Substitutions in a nanobody against a Pseudomonas CUB domain-containing protein

The target was a CUB domain-containing protein from Pseudomonas: MKSPNAFFEAPFLHNTQSPYIMTYDEFLGGKLRCSVVARYPNKIGETLTFYLIADTPYPSLDIIEIYSEQELWGTNVDRTRFSELEGKQVHAFFVVTRDSTFVGFSAMLRFEILAQ

The starting nanobody, numbered sequentially along its chain, was: EVQLQASGGGLVQPGGSLRLSCAASGITFSRYRMSWYRQAPGKQREVVATINVRGVTAYQDSVEGRFTISRDMAKNTVYLQMNSLKPEDTAVYFCNAVDAHVVDLDYWGQGTQVTVSS

The predicted pose of the binder on its target:
């Protein structure tokens, strides 16, 4: 599929020791908030949807209705929110829409969440 | 504007209990991860307990089983119930709100002193 409006840079891991590996302790959470982060100056009225794709029956996702004018937006990735991703290779990307209209999507981040 | 007000500190004997409160204004609780931190003299501020946007809690090992974090969505208030207090729990306690989605956006309340002495 050709992007009709925009193609964004891949999201990145934030607060992890590695840019491509989330350790089990990081995934447990508690001390630091480890996240998949989009660098995109969303505008109020946009919807930012994160997709976290792994070998699971259904895609894991988080849908954010933009409520402030900030550049860095993230979804917290921990065991309480995404337990199905434990021990998986994850492909993460995000999609931006506005008023039900497609704005664009990002390149993929590939990373691993380590099991205990 | 987000404002956090911590209260409920005081002087208590070892083995005693205190309940800290953190009243919040200017936030929607569903958007924020709420935490209690503490800082003892000469030490770095450390996280004690957290409650995420879904209500799931996590605790520092040294307080697990003794402290309980909770929230009241109607009163926009977060609590820390502290039982079986020990002298090493003596510190200034702070509440913290971290935006669930905007990176590196958080707010701090003023601290409340907890002193546990024999």
């Amino acid at each position: 599929m050709k992007s009709p409006n925009a193609f964004f840079e891949a999201p990145f891991l934030h607060n992890t020791q590695s840019p491509y590996i989330m350790t089990y302790d990081e995934f447990l959470g508690g001390k630091l908030r480890c996240s998949v982060v989009a660098r995109y100056p969303n505008k109020i009225g946009e919807t930012l949807t994160f997709y976290l794709i792994a070998d699971t029956p259904y895609p894991s996702l988080d849908i954010i209705e933009i409520y402030s004018e900030q550049e860095l937006w993230g979804t917290n990735v921990d065991r309480t929110r995404f337990s199905e991703l434990e021990g998986k290779q994850v492909h993460a990307f995000f999609v931006v829409t506005r008023d039900s209209t497609f704005v664009g999507f990002s390149a993929m981040l590939r990373f691993e969440i380590l099991a205990q | 504007e987000v404002q956090l007000q911590a209260s409920g500190g005081g002087l208590v004997q070892p083995g005693g209990s205190l309940r800290l409160s953190c009243a919040a204004s200017g936030i929607t609780f569903s958007r924020y991860r709420m935490s209690w931190y503490r800082q003892a003299p000469g030490k770095q501020r450390e996280v004690v307990a957290t409650i995420n946007v879904r209500g799931v809690t996590a605790y520092q090992d040294s307080v697990e089983g003794r402290f309980t974090i909770s929230r009241d969505m109607a009163k926009n208030t977060v609590y820390l119930q502290m039982n079986s207090l020990k002298p090493e729990d003596t510190a200034v306690y702070f509440c913290n709100a971290v935006d669930a989605h905007v990176v590196d956006l958080d707010y701090w309340g003023q601290g409340t002193q907890v002193t546990v002495s024999s």

All the structures and binding outcomes described here were computed, and none was measured.

The first variant combined Arg31Asn, Arg54Leu and Asp99Ala. In the starting binder, Arg31 in CDR1 lay against target Tyr67, and Arg54 in CDR2 against the like-charged target Arg81. Asp99 in CDR3 hydrogen-bonded to the same tyrosine and made a backbone hydrogen bond with target Arg33. The variant ranked lower than the start. It had no reliable binding orientation, perhaps because two partners of Tyr67 had changed at once.

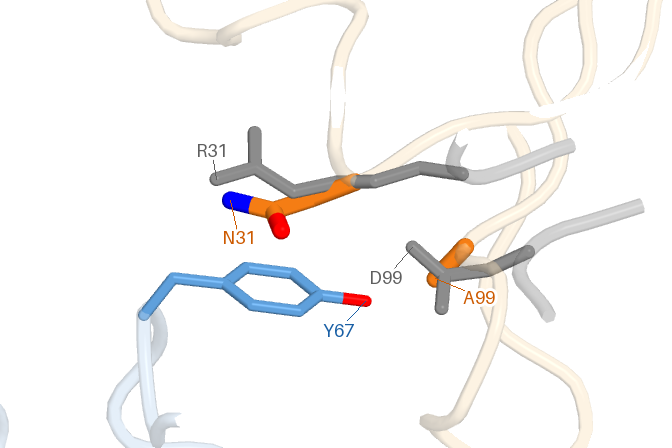
Asp99Ala and Arg31Asn beside target Tyr67, with old side chains in gray, new ones in orange and the target in blue. Throughout, dashed lines are the polar contacts of just the one model drawn; some don't hold up in repeat predictions, and the text doesn't count them.

Asp99Gly came next, paired with Val103Ser. Val103 in CDR3 sat among target His14, Val37, Leu72 and Trp73, its backbone bonded to that of Leu72. This pair scored below the start. Its placement was uncertain, but glycine may have loosened the loop, and serine seemed a poor match for a largely nonpolar site.

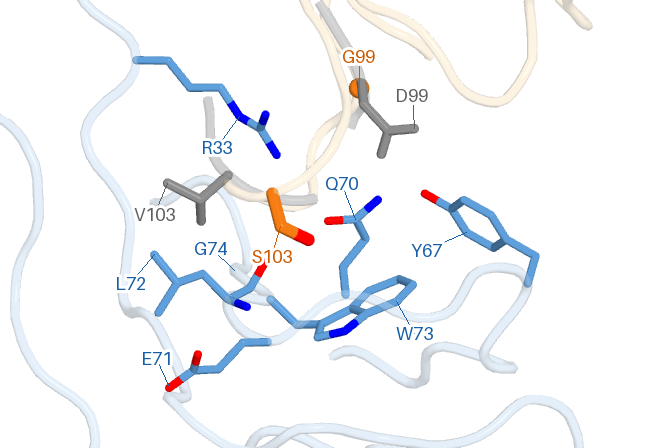
Val103Ser and Asp99Gly laid onto the earlier design's pose, with target Arg33, Tyr67, Leu72 and Trp73.

Ala100Glu changed a CDR3 residue whose only contact was a backbone hydrogen bond with target Arg33. The modelled interaction got stronger, making this the best design so far. Glutamate kept that bond and added salt bridges to target Arg33 and Arg81, so the gain probably came from putting a negative charge within reach of both.

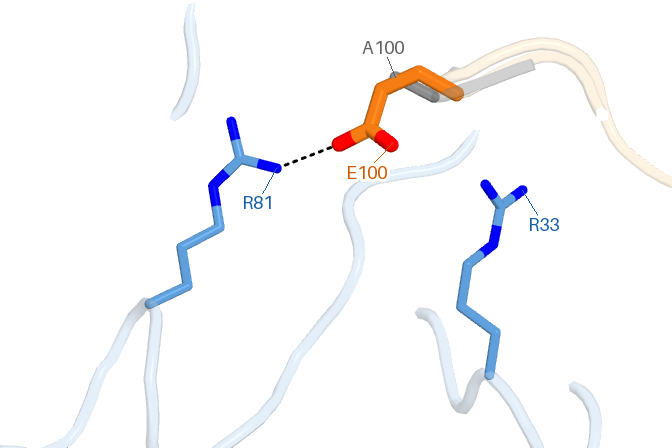
Ala100Glu with target Arg33 and Arg81.

On that background, Arg33Glu and Arg54Gln replaced binder arginines that respectively grazed target Lys31 and leaned on target Arg81. The variant ranked about level and was not kept. Binder Glu33 formed a salt bridge with target Arg33, Gln54 had no lasting partner, and binder Asp104 gained a hydrogen bond to target His14. The apparently better charge match brought no net benefit.

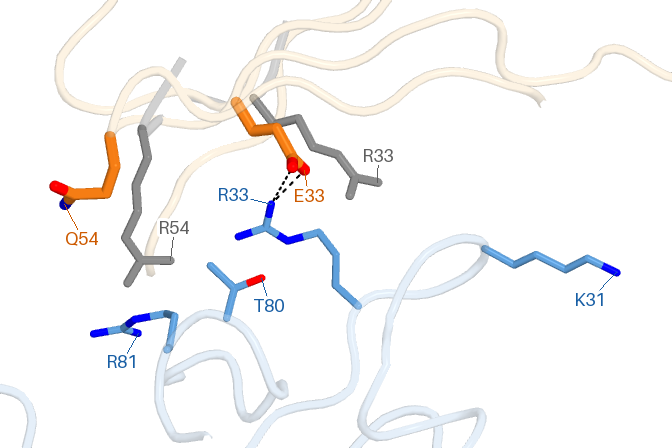
Arg33Glu and Arg54Gln near target Lys31, Arg33, Thr80 and Arg81.

Asp99Val and Val103Thr altered the aspartate bonded to target Tyr67 and the valine lodged beside target Leu72 and Trp73. The result scored far below the best design so far, with no dependable pose. Threonine has nearly valine's shape, so its hydroxyl may have been costly to bury, although losing the polar side chain at 99 could equally have been responsible.

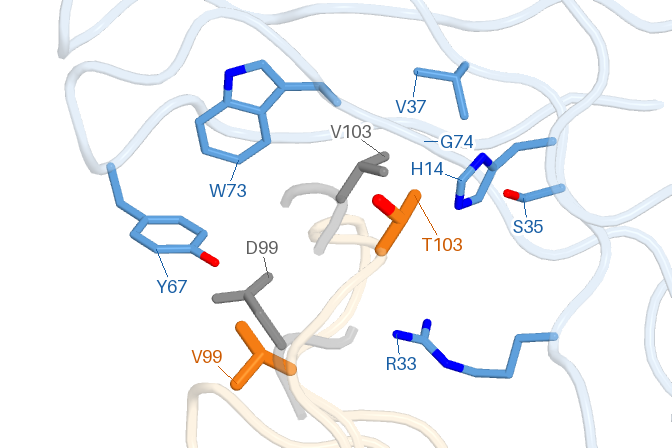
Val103Thr and Asp99Val with target His14, Arg33, Val37, Tyr67 and Trp73.

Arg33Asp, Arg54Glu and Asp104Asn revisited the binder arginines near target Lys31 and Arg81, along with a CDR3 aspartate that just brushed target His14. Predicted binding was essentially unchanged, and the variant was set aside. Binder Asp33 paired with target Arg33, Glu54 found no steady partner, and Asn104 skimmed target Leu72. Again, a new salt bridge came without an overall gain.

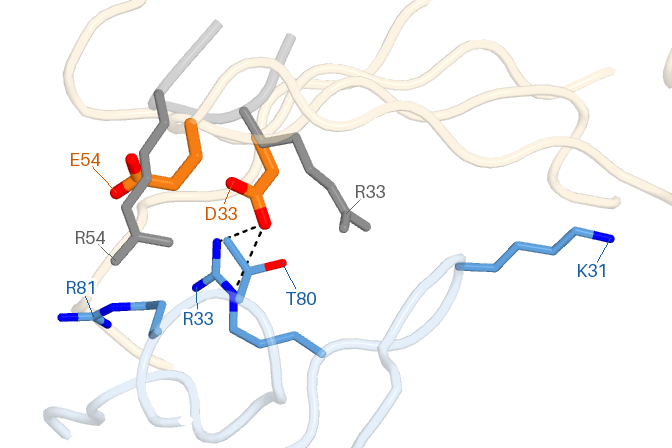
Arg54Glu and Arg33Asp near target Lys31, Arg33, Thr80 and Arg81.

The next variant carried Arg54Phe, Glu100Gly and Val102Ser. Arg54 adjoined target Arg81, Glu100 bridged target Arg33 and Arg81, and Val102 rested on target Tyr67, Gln70 and Trp73. It was expected to be a much weaker binder and could not be placed with confidence. Losing both the helpful carboxylate and a nonpolar contact with the aromatic rings was a plausible cause.

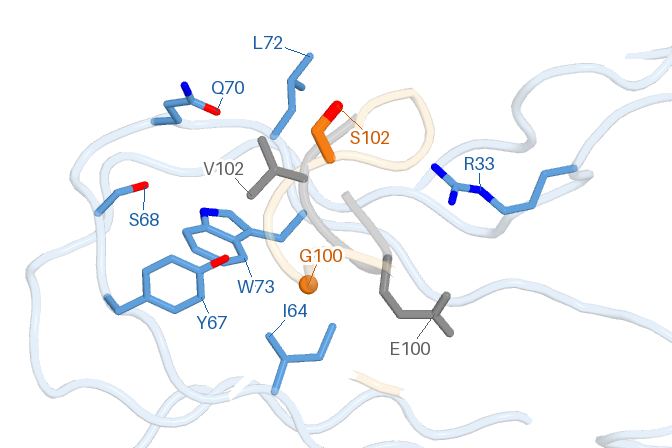
Val102Ser and Glu100Gly with target Arg33, Tyr67, Gln70 and Trp73.

Asp99His and Val102Ile changed two CDR3 neighbors of target Tyr67, the aspartate that hydrogen-bonded to it and the valine that also touched target Gln70 and Trp73. The variant ranked higher and became the best design so far. His99 still bonded to the tyrosine, and Ile102 met the same partners as valine with a larger nonpolar side chain. The pose shifted, bringing binder Arg33 onto target Asn76 and Asp78 and binder Thr50 onto target Thr80, while Arg54 stopped pressing on target Arg81 and His101 lost a bond to target Gly74. Fuller packing or the new seating may have helped, but neither substitution was tested alone.

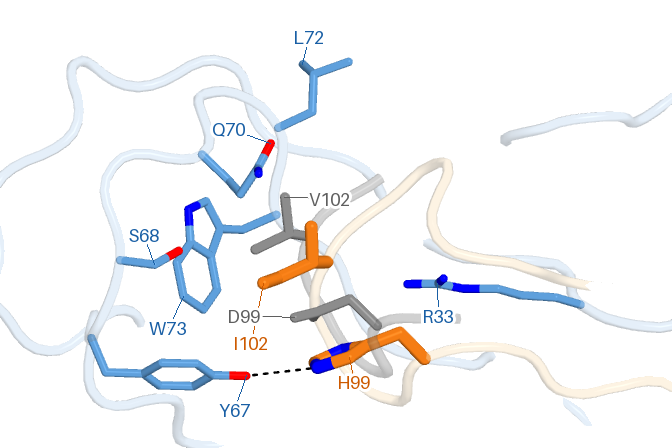
Val102Ile and Asp99His with target Arg33, Tyr67, Gln70 and Trp73.

Thr50Arg, Thr57Ile and His101Arg followed. In CDR2, Thr50 lay on target Thr80, which Thr57 only grazed. Binder His101 hydrogen-bonded to target Asp62, nestled against Ile64 and Trp73, and paired backbones with Gly74. The modelled interaction got much weaker, and no clear pose emerged. Arginine may have been too long for either 50 or 101, and it added positive charge near an arginine-rich surface.

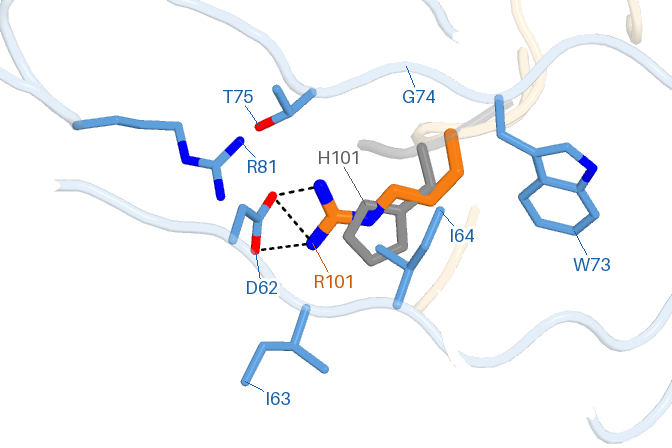
His101Arg among target Asp62, Ile64, Trp73, Gly74 and Arg81.

Asp106Glu lengthened a CDR3 residue that had no consistent contact with the target. It scored below the best design so far. Glu106 had no partner either, though binder Ile102 moved from target Tyr67 and Gln70 to Glu71. The contacts did not clearly explain the loss, which may have arisen through the shape of the loop.

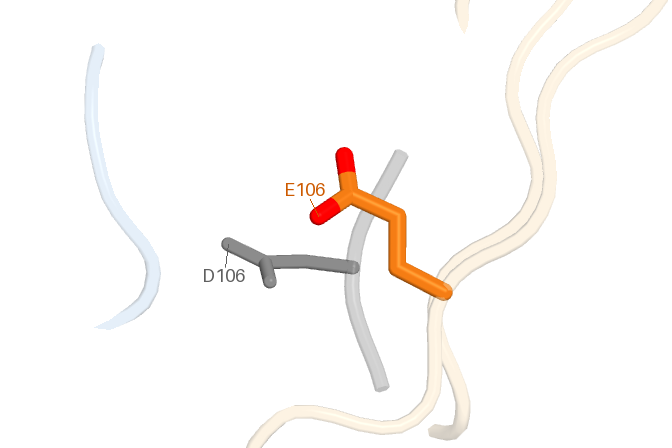
Asp106Glu, with no target residue close enough to be drawn.

Val103Leu enlarged the residue that touched target His14, Leu72 and Trp73 and bonded to the Leu72 backbone. The variant ranked lower. Leucine reached target Val37 but lost Trp73 and the backbone bond, and new contacts elsewhere with target Gly29, Gly30 and Leu32 did not compensate. The longer side chain probably pushed the loop out of its close backbone pairing.

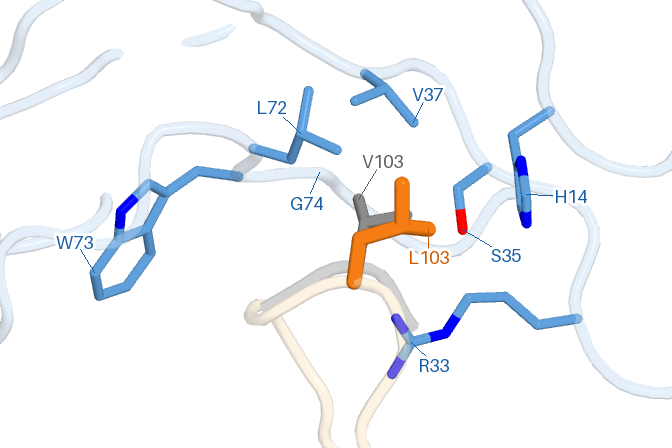
Val103Leu with target His14, Val37, Leu72 and Trp73.

Arg33Tyr, Val56Thr and Glu100Asp were then made together. Binder Arg33 lay on target Asn76 and formed a salt bridge with Asp78, Val56 touched target Thr80, and Glu100 by now only skimmed target Gly74, Thr75 and Asn76. This variant scored far above the best design so far and replaced it. Tyr33 stayed on Asn76 and Thr56 on Thr80, while Asp100 made a backbone hydrogen bond with Asn76 and a salt bridge with target Arg81. Binder Ser35 gained a bond to target Arg33, and framework Tyr37 engaged target Gly29 and Lys31. A neutral ring at 33 may have let the binder settle closer to this basic patch, though its contribution was not isolated.

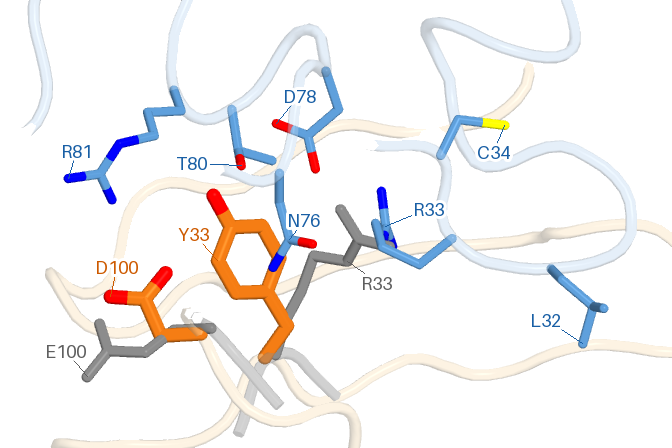
Arg33Tyr and Glu100Asp with target Arg33, Asn76, Asp78, Thr80 and Arg81.

Thr56Val and Asp100Glu reversed two of those substitutions, at residues contacting target Thr80 and Arg81 respectively, while Val98Asn changed a CDR3 residue lying against target Arg33. The result was expected to be a stronger binder, and all three were carried forward. Asn98 kept the arginine contact and added a hydrogen bond to target Asn76, although binder His99 lost its backbone bond there. Val56 stayed on Thr80, and Glu100 made only glancing contacts. The new asparagine bond was a plausible source of the gain, and the salt bridge from 100 appeared dispensable in this setting.

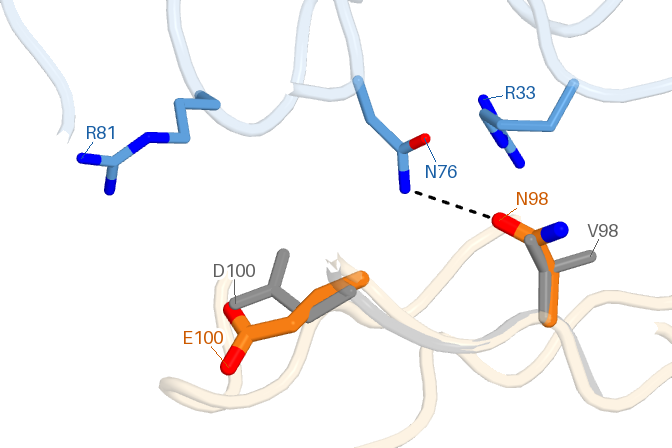
Asp100Glu and Val98Asn with target Arg33, Asn76 and Arg81.

Ser35Asn, Thr50Ala and Asp104Glu altered three polar contacts. Binder Ser35 and Thr50 both hydrogen-bonded to target Arg33, Thr50 also touched target Thr80, and Asp104 bonded to target His14. The variant ranked far lower. Asn35 kept its bond, but Ala50 hardly reached its former partners and Glu104 left the histidine. Bonds from binder Arg31 to target Tyr67 and from binder Asn52 to target Thr80 also disappeared. Together these losses probably outweighed a new salt bridge between binder Asp61 and target Arg79.

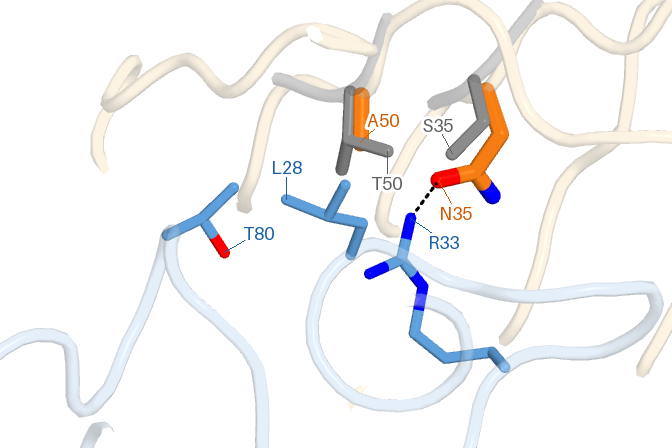
Thr50Ala and Ser35Asn with target Leu28, Arg33 and Thr80.

Val103Pro returned to the valine held among target His14, Val37, Leu72 and Trp73. It scored about the same, and valine was retained. Proline, which has no backbone NH, lost the bond to Leu72 as well as the His14 contact, but still packed against the other three. A compact nonpolar ring apparently fitted well enough to do without that bond.

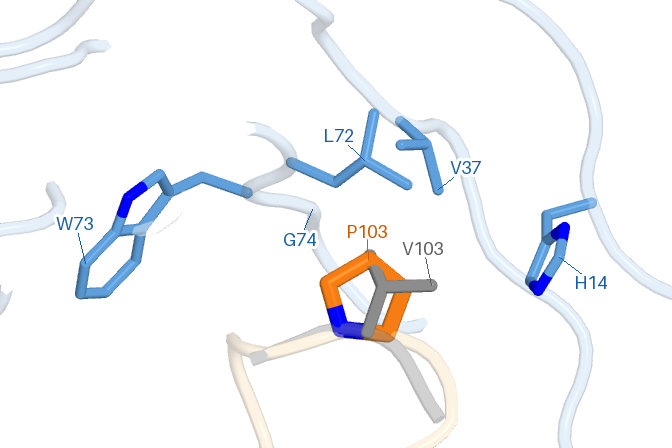
Val103Pro with target His14, Val37, Leu72 and Trp73.

Arg31Lys, Ser35Asp and Thr57Pro changed residues that respectively bonded to target Tyr67, bonded to target Arg33 and brushed target Thr80. The modelled interaction became far weaker. Lys31 scarcely reached the tyrosine, Asp35 formed a salt bridge with the arginine, and Pro57 remained peripheral, while framework Arg45 lost its bond to target Lys31. Lysine may have been a poor stand-in for the flat guanidinium group, though burying an acid or constraining CDR2 could also have cost something.

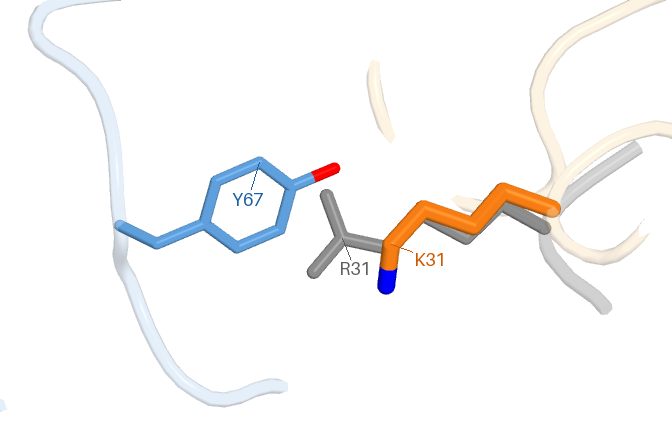
Arg31Lys beside target Tyr67.

Arg54Glu and Tyr59Phe involved the edge of the CDR2 contact, where Arg54 sat near target Arg81 and Tyr59 lightly touched target Leu28 and Arg79. The ranking hardly moved, so neither was kept. Glu54 only grazed Arg81, and Phe59 behaved like the tyrosine. Both positions seemed too loosely engaged for these substitutions to matter.

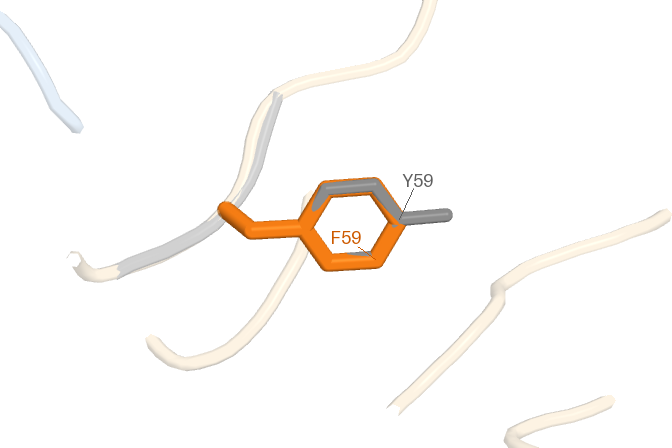
Tyr59Phe, with no target residue near enough to be shown.

Thr50Ser, Ile102Val and Asp104Leu came together. Thr50 contacted target Arg33 and Thr80, Ile102 lay across target Tyr67, Glu71 and Trp73, and Asp104 bonded to target His14. The variant was expected to be a far weaker binder. Ser50 had no stable contact, Val102 touched target Gln70 and Trp73 but not Tyr67, and Leu104 traded the histidine for target Leu72. Framework contacts with target Leu28 and Lys31 were lost too. Trimming two side chains while removing a hydrogen bond probably loosened the fit across the interface.

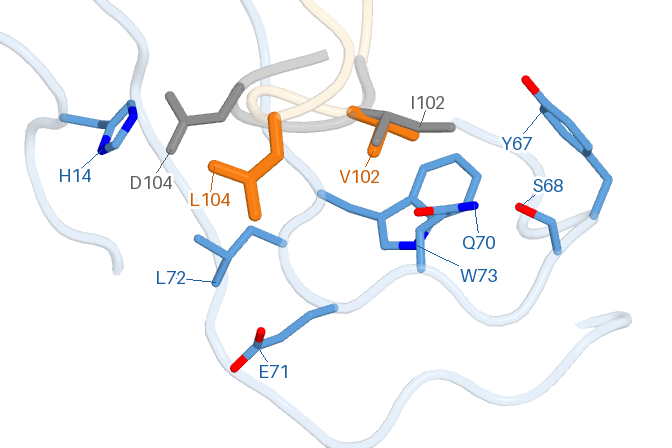
Ile102Val and Asp104Leu with target His14, Tyr67, Gln70, Leu72 and Trp73.

Arg54Asp and Asn98Glu placed acids where Arg54 had neighbored target Arg81 and where Asn98 had rested on target Arg33 and bonded to target Asn76. The pair scored far below the best design so far. Asp54 had no regular partner, and Glu98 gained a salt bridge to target Arg33 but lost Asn76. Binder Arg31, Tyr37 and Arg45 also lost their hydrogen bonds to the target. Since variants with glutamate at 54 had been tolerated, position 98 was the likelier cause.

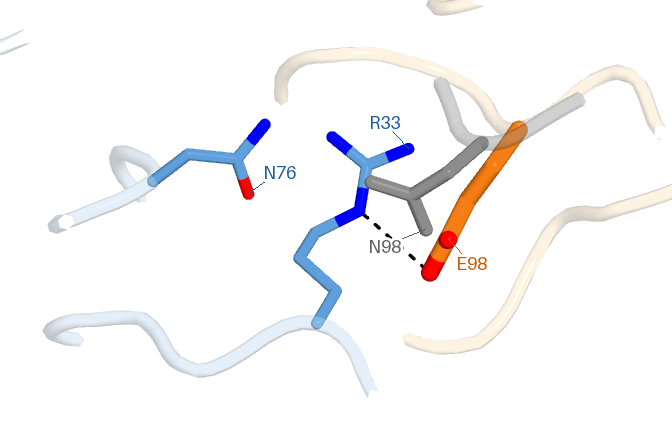
Asn98Glu with target Arg33 and Asn76.

The best design overall carried Arg33Tyr, Val98Asn, Asp99His, Ala100Glu and Val102Ile. It ranked far higher than the start and had a confidently predicted interface.

Its sequence was: EVQLQASGGGLVQPGGSLRLSCAASGITFSRYYMSWYRQAPGKQREVVATINVRGVTAYQDSVEGRFTISRDMAKNTVYLQMNSLKPEDTAVYFCNANHEHIVDLDYWGQGTQVTVSS

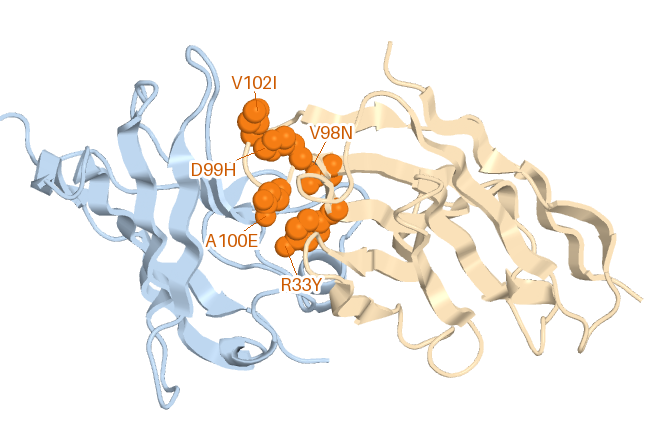
The whole final complex, with the target in pale blue, the binder in pale orange and side chains that differ from the start as orange spheres.

Taken together, the predictions favored a CDR3 that paired backbones with target Leu72 and Gly74 and packed around target Trp73. That meant His101 reaching target Asp62, nonpolar isoleucine at 102, and a compact nonpolar residue at 103, where valine or proline served and leucine did less well. Polar residues flanked this core, with Asn98 bonding to target Asn76, His99 and CDR1 Arg31 to target Tyr67, and Asp104 to target His14. An acid at 100 helped in the early pose, though its salt bridges did not persist.

Beyond CDR3, the favored binder had tyrosine at 33 against target Arg33, Asn76 and Asp78, small hydroxyl side chains in Ser35 and Thr50 bonding to target Arg33, and framework residues holding the target stretch from Leu28 to Leu32. Many of these preferences rested on combined substitutions. With that caution, the predictions argued against polar residues at 102 and 103, a smaller side chain at 50, arginine at 50 or 101, and replacing Arg31. Nor did they reward simply adding acids opposite the target's arginines: variants with new salt bridges from binder positions 33, 35 or 98 ranked no higher, and those that also lost established hydrogen bonds ranked far lower.